Researcher: The target, UPF0122 protein E7480_05915 from Eubacteriales, ends in an arginine, the only loop residue in an otherwise helical site.

Its sequence is: MYEKDLRLSILLDFYGELLTDKQRQAIEYYYDEDMSLSEIAEHLFISRQGVRDSIKRGEQMLYNMEAKLGLAARFEQQKKNADEILRLTGEISDINLKRSCVPDISVRADKITALAKEILR

The starting nanobody is: EVQLLESGGGLVQPGGSLRLSCAASGRRLNLPIMAWFRQAPGKERELVSEITSYGTTYYADSVKGRFTISRDNSKNTLYLQMNSLKPEDTAVYYCNAAGHRGPRPVDYWGQGTLVTVSS

The predicted pose of the binder on its target:
Amino acid sequence: MYEKDLRLSILLDFYGELLTDKQRQAIEYYYDEDMSLSEIAEHLFISRQGVRDSIKRGEQMLYNMEAKLGLAARFEQQKKNADEILRLTGEISDINLKRSCVPDISVRADKITALAKEILR
Amino acid sequence: EVQLLESGGGLVQPGGSLRLSCAASGRRLNLPIMAWFRQAPGKERELVSEITSYGTTYYADSVKGRFTISRDNSKNTLYLQMNSLKPEDTAVYYCNAAGHRGPRPVDYWGQGTLVTVSS
């Protein structure tokens, strides 16, 4: 029995349509619904070994696709960058209020904040 | 499917305090932004406060200095500490989460919890 890798659920959201239906369903049941291999086998009308094989092949596909494309990692980095932009625009607004009170700076900081929030959403 | 469940609402006197909680449950929770909205009778729903998963916060001008938003990412729980409550804060408070399924945005809403501020 191998330990569940919760990151696989995240990879499924990016690459799951590249899996066969059986592979995708077995991984979803195992990782998302926390079903045992025996429960999945009964549900899918296949052997317990068939479930194990489907999970293993699907996991390899998910890991291989992420290793080659890196979409999940890029998406997460973009979210981190957007949040840092929000923090920095907050600092810009604070500095402006304390030192110069230039309305045009506040307007631009607000627009940047709105764009960064759209990226986060 | 992600579900949001609010709690902590009730009746309180002006100047009092309440703490709202919102528990997010579901699989593959990726909730980069969580927020509190409120809707008073006869008014449109308005944003009260929001917080990102990285801790960046935002407050409506009407609640700055009185309300504090926080979240516990390990429990997927959002909080709103409401101090110095005024009758104008009376509303149904809704938990909101801007989530994702992979690159696809998904917007989640709770059922709301009533806060009444009156003598």

How do they meet?

Modeller: With each chain numbered sequentially, that arginine is Arg121, and all three binder CDRs reach it. CDR1 also meets target Asp13 and Asp32, CDR2 lies against Lys79, Lys80 and Asp83, and CDR3 covers Phe14 and Phe75. All structures and binding changes here come from a model's assessment of each predicted interface, not from measurement. Each mutant is compared with the template, the best design so far.

Researcher: Binder His100, in CDR3, touches target Phe75, Lys79 and Arg121, hydrogen-bonding to Lys79 and the Arg121 backbone. What does H100F do?

Modeller: The predicted chance of binding is about the same, so the template stays. Phe100 rests against target Phe75, Lys79 and Leu120, and binder Asn96 gains a hydrogen bond to Arg121. These contacts may offset the lost histidine bonds.

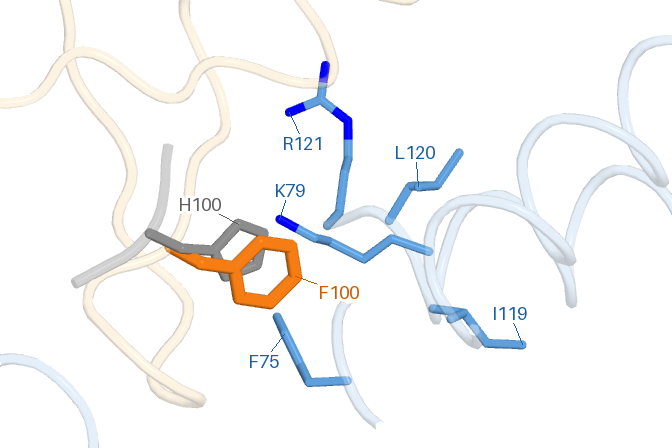
H100F, with the old side chain gray, the new one orange, and target Phe75, Lys79, Ile119, Leu120 and Arg121 blue. Each close-up shows one of several predicted models, with close polar atoms joined by dashes; the discussion ignores those that don't recur across predictions.

Researcher: Glu50 in CDR2 forms salt bridges with target Lys117 and Arg121. What about E50W?

Modeller: That mutant is far less likely to bind, by the model, and has no reliable placement. A bulky, neutral ring probably cannot replace an acid between positive side chains.

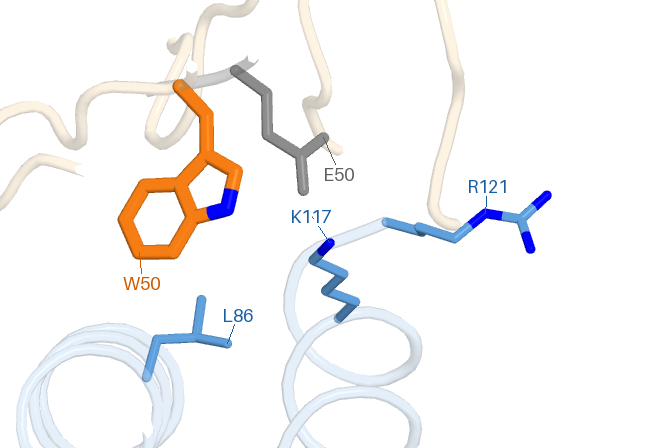
E50W beside target Leu86, Lys117 and Arg121.

Researcher: P32E replaces a CDR1 proline that only grazes target Leu120. Does it matter?

Modeller: Binding looks about as likely as before to the model, and the mutation is not kept. Binder Glu32 finds no lasting partner, and the nanobody shifts. Its Arg28 loses salt bridges to target Asp13 and Asp32, while its Tyr54 and Asn96 gain hydrogen bonds, perhaps in compensation.

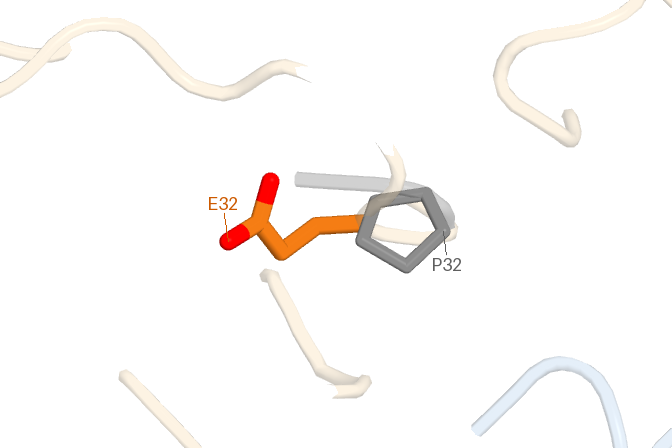
P32E, with the old binder laid onto the new pose and no target residue close enough to draw.

Researcher: Take R27N, R28N, E50W and G102I together. In CDR1, Arg27 touches target Asp32 and Glu33, and Arg28 pairs with target Asp13 and Asp32. Binder Glu50 has its salt bridges, and Gly102 in CDR3 skims target Asp13, Phe14 and Phe75.

Modeller: The model makes binding much less likely and cannot settle on a pose. E50W alone does similar damage, so the other mutations cannot be judged.

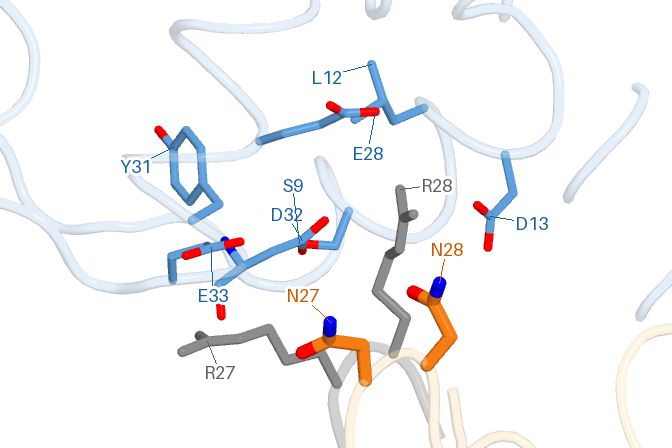
R28N and R27N laid onto the earlier pose, near target Asp13, Asp32 and Glu33.

Researcher: Ala98 in CDR3 sits against target Arg121. How does A98W fare?

Modeller: It is less likely to bind, by the model. Trp98 still touches Arg121, but binder Ile33 and Glu50 lose their hold on that arginine. The large ring may displace it from those partners.

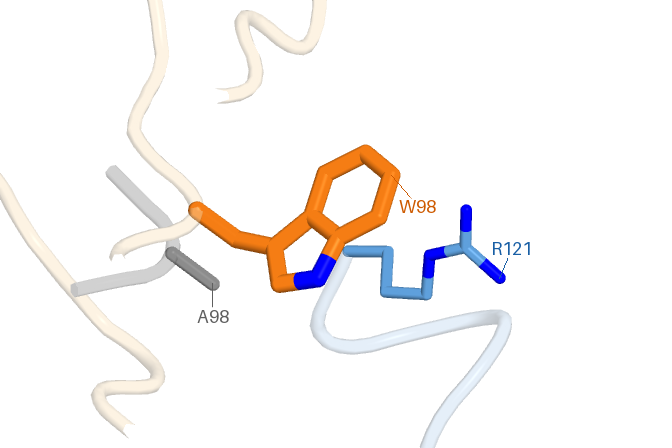
A98W beside target Arg121.

Researcher: Tyr54 in CDR2 lies along target Lys79, Lys80 and Asp83. What follows from Y54R?

Modeller: The predicted likelihood of binding falls, and no dependable pose emerges. A ring can rest on the lysines' carbon chains, whereas arginine presumably meets repulsion from their charges.

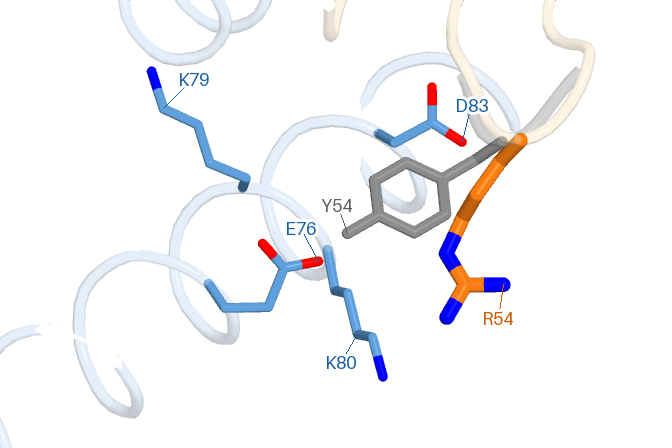
Y54R laid onto the earlier pose, with target Glu76, Lys79, Lys80 and Asp83.

Researcher: And E50M, at the binder glutamate that pairs with target Lys117 and Arg121?

Modeller: Binding becomes far less likely in the prediction, with the pose uncertain. Methionine is close to glutamate in size, so lost charge is a better explanation than bulk for both replacements here.

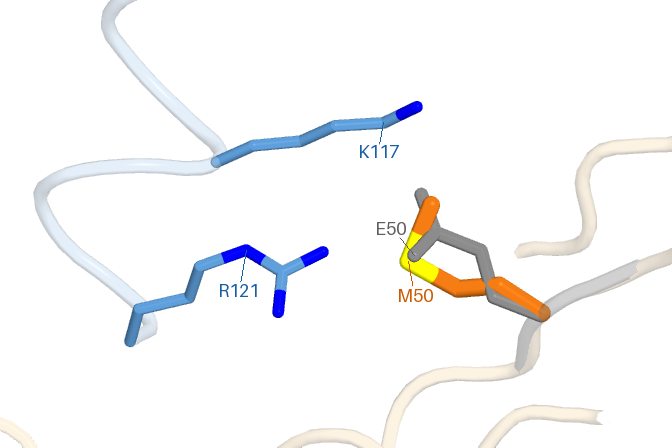
E50M laid onto the earlier pose, with target Lys117 and Arg121.

Researcher: Pro103 in CDR3 contacts target Phe14 and Phe75. What does P103F do?

Modeller: This mutant is more likely to bind, by the model, and becomes the template. Phe103 keeps those partners and also reaches target Leu71, while binder Pro32 settles against Leu120. The larger ring seems to cover the hydrophobic patch more fully.

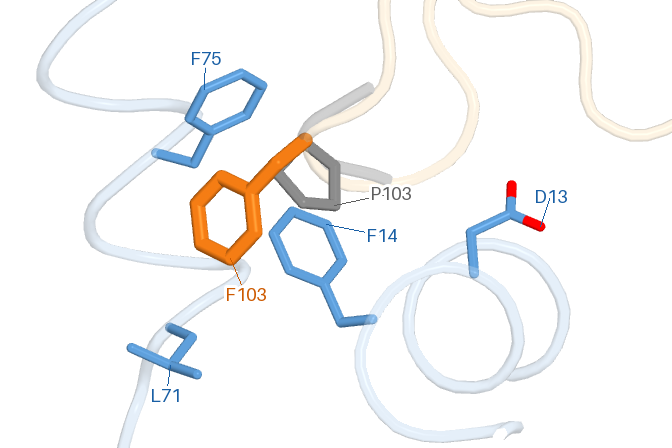
P103F among target Asp13, Phe14, Leu71 and Phe75.

Researcher: Thr56 in CDR2 hydrogen-bonds to target Asp83 and touches Leu86. What about T56S?

Modeller: The model rates it less likely to bind. Ser56 holds no consistent contact, binder Thr52 loses target Leu120, and binder Arg28 loses a salt bridge to target Glu28. Threonine's methyl group may both supply packing and orient the hydroxyl.

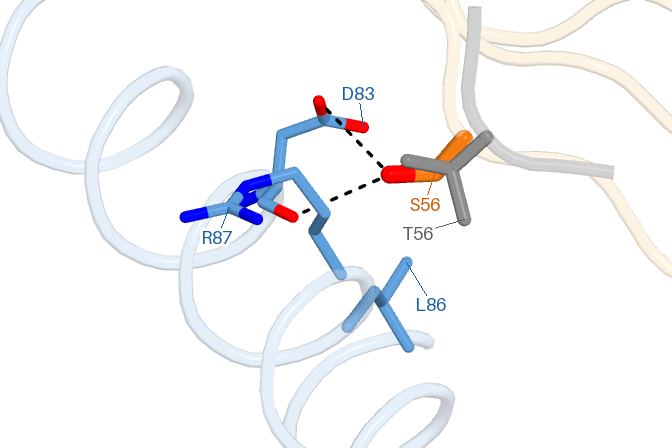
T56S beside target Asp83, Leu86 and Arg87.

Researcher: In this template, binder Glu50 pairs with target Lys117. How does E50W fare here?

Modeller: Again binding is predicted to be far less likely, with no trustworthy pose. The added CDR3 packing apparently cannot make up for the missing acid.

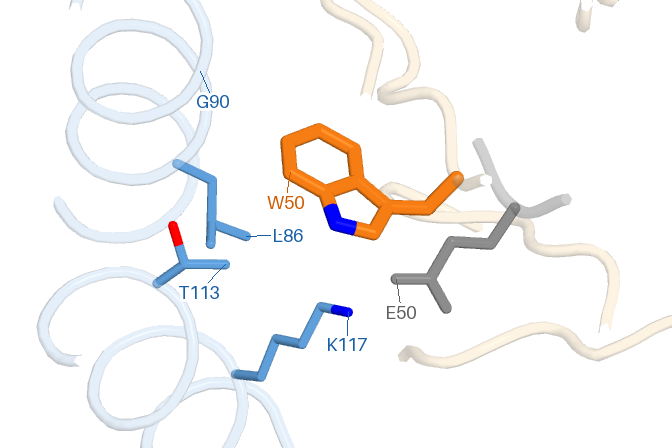
E50W with target Leu86, Gly90, Thr113 and Lys117.

Researcher: Ile33 in CDR1 leans on target Leu120 and Arg121. What happens with I33M?

Modeller: The modelled chance of binding rises, and Met33 joins the template. It touches the same residues, while binder Asn96 gains a hydrogen bond to Arg121 and binder Thr52 loses Leu120. A flexible, unbranched chain may accommodate the target's end better, though the contacts do not clearly explain the gain.

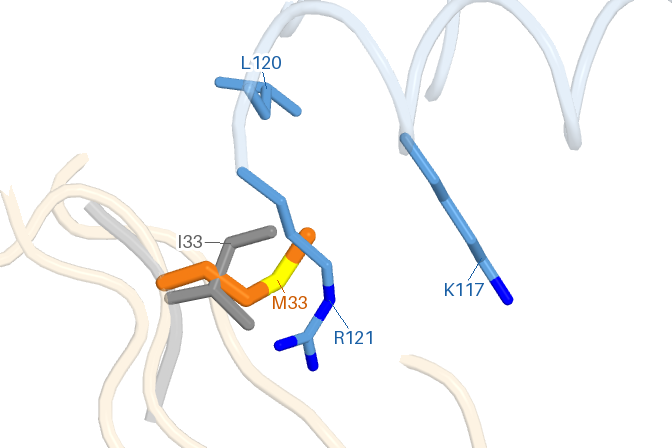
I33M beside target Lys117, Leu120 and Arg121.

Researcher: Binder Phe103 covers target Phe14, Leu71 and Phe75. And F103W?

Modeller: By the model, that is less likely to bind. Trp103 retains only Phe75. The patch appears to have a preferred size, with proline too small and tryptophan too large.

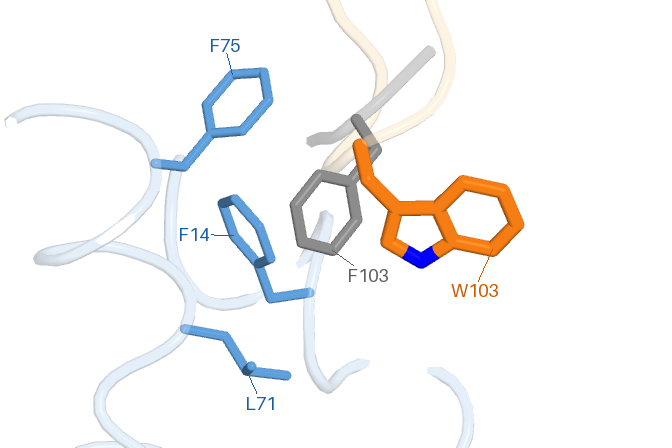
F103W with target Phe14, Leu71 and Phe75.

Researcher: Consider L31F, P32W, M33T and H100I. In the binder, Leu31 has no stable partner, Pro32 grazes target Leu120, Met33 touches target Leu120 and Arg121, and His100 meets target Phe75, Lys79 and Arg121.

Modeller: Together they leave the nanobody much less likely to bind, by the model, and it shifts position. Phe31 meets target Ile10, Trp32 hydrogen-bonds to target Asp13, Thr33 bonds to the target's Leu120 backbone, and Ile100 touches target Phe14 and Phe75. Positions 33 and 100 both release Arg121, which may matter, but no single mutation can be blamed.

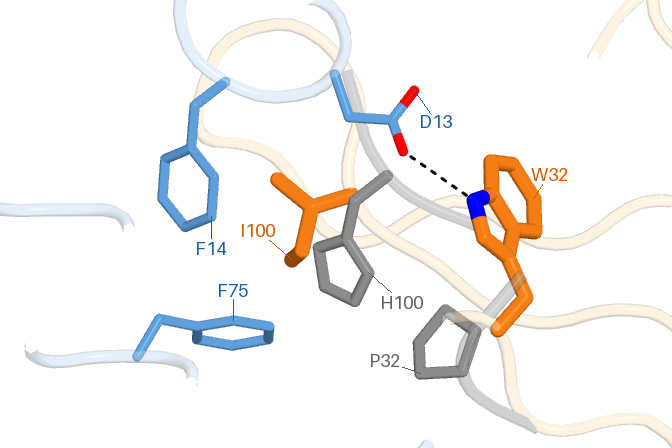
H100I and P32W, with the old binder laid onto the new pose, near target Asp13, Phe14 and Phe75.

Researcher: What of H100L alone, given binder His100's hydrogen bond to target Lys79 and its packing against Phe75, Lys79 and Arg121?

Modeller: Binding is less likely in the prediction. Leu100 keeps Phe75 and Arg121 but loses Lys79. Binder Arg104 gains a salt bridge to target Glu17, yet binder Tyr54 loses its bond to the Lys80 backbone and binder Ala98 loses Arg121. Since phenylalanine is tolerated here, a flat ring may matter more than hydrophobicity alone.

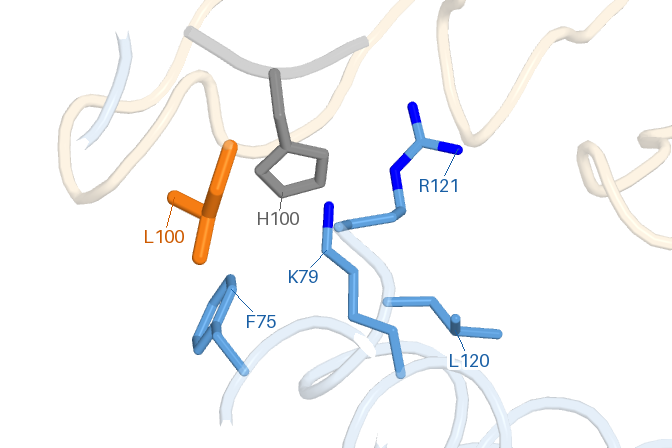
H100L beside target Phe75, Lys79, Leu120 and Arg121.

Researcher: How about R27S, Y58F, N96F and D107P? Binder Arg27 touches target Asp32 and pairs with Glu33, and Tyr58 in CDR2 brushes target Lys117. In CDR3, Asn96 hydrogen-bonds to target Arg121, which Asp107 only just reaches.

Modeller: The model finds this mutant far less likely to bind and cannot place it reliably. Lost polar contacts or a proline constraining CDR3 could be responsible, but their effects cannot be separated.

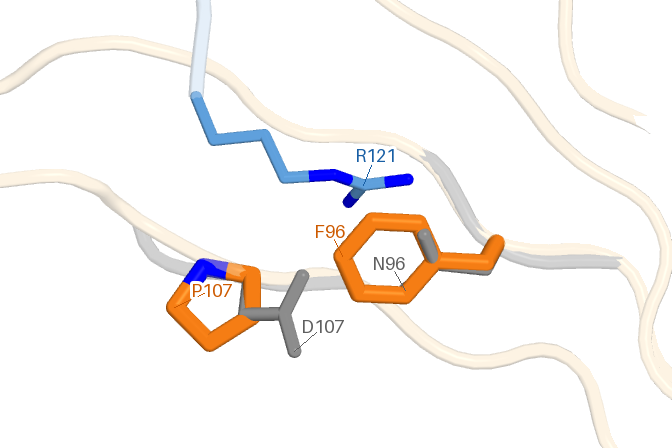
N96F and D107P laid onto the earlier pose, with target Arg121.

Researcher: Take G26D, P32F, Y58N and H100F. Gly26 in CDR1 has no regular contact, and binder Pro32 and Tyr58 skim target Leu120 and Lys117, respectively. Binder His100 still meets target Phe75, Lys79 and Arg121.

Modeller: This combination is more likely to bind, by the model, and all four mutations enter the template. Phe100 nestles against target Phe75, Ile119, Leu120 and Arg121, while the other new residues make no persistent contact. Binder Leu31 gains target Ile10 and binder Met33 gains target Lys117, though the CDR1 arginines lose salt bridges to target Glu33 and Glu28. Broader nonpolar packing may explain the gain, but H100F alone makes little difference in the starting design, so the credit belongs to the set.

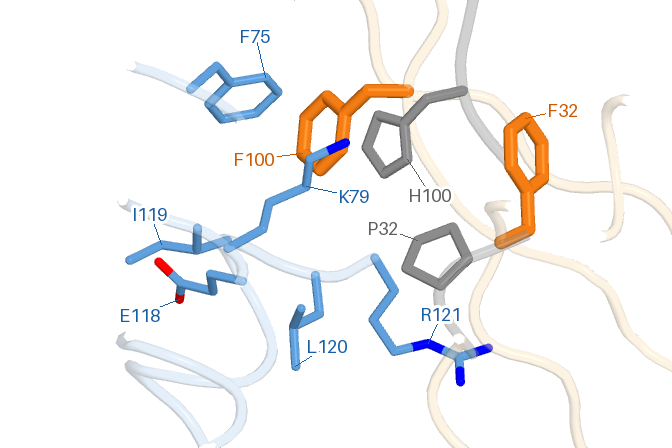
H100F and P32F with target Phe75, Lys79, Glu118, Ile119, Leu120 and Arg121.

Researcher: Gly99 in CDR3 lightly touches target Leu120 and Arg121. What does G99L do?

Modeller: The predicted chance of binding drops sharply, and no convincing pose remains. There may be no room for a side chain, or the loop may need glycine's backbone freedom.

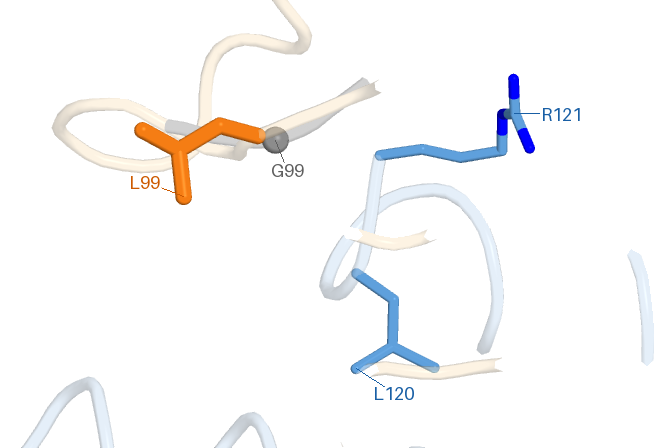
G99L laid onto the earlier pose, with target Leu120 and Arg121.

Researcher: Which design is best overall?

Modeller: The template carrying G26D, P32F, I33M, Y58N, H100F and P103F. By the model, it is far more likely to bind than the starting nanobody, and its interface is predicted with confidence.

Its sequence is: EVQLLESGGGLVQPGGSLRLSCAASDRRLNLFMMAWFRQAPGKERELVSEITSYGTTNYADSVKGRFTISRDNSKNTLYLQMNSLKPEDTAVYYCNAAGFRGFRPVDYWGQGTLVTVSS

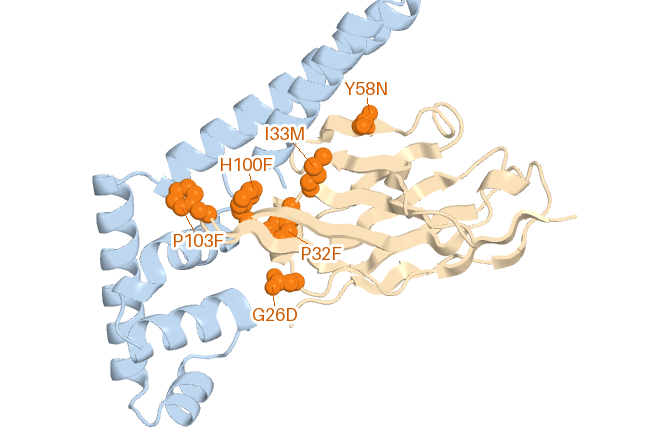
The whole final complex, with the target pale blue, the binder pale orange and side chains that differ from the start as orange spheres.

Researcher: What does this target want from a binder?

Modeller: The predictions favor surrounding the end of the target's chain. Binder Glu50 supplies an acid for target Lys117 and Arg121, while binder Asn96 hydrogen-bonds to that arginine and the flexible Met33 and small Ala98 rest against it.

They also favor moderately sized rings in CDR3: Phe103 on target Phe14, Leu71 and Phe75, and phenylalanine or histidine at binder position 100. In CDR2, Tyr54 lies along target Lys79 and Lys80, and Thr52 and Thr56 offer hydroxyls to target Asp83. Binder Arg28 and Arg101 complement the acidic patch around target Asp13, although neither is tested alone.

The changes to avoid in the binder, by the model, are removing the charge at 50, adding bulk at 98 or 99, and placing arginine at 54, serine at 56, leucine at 100 or tryptophan at 103.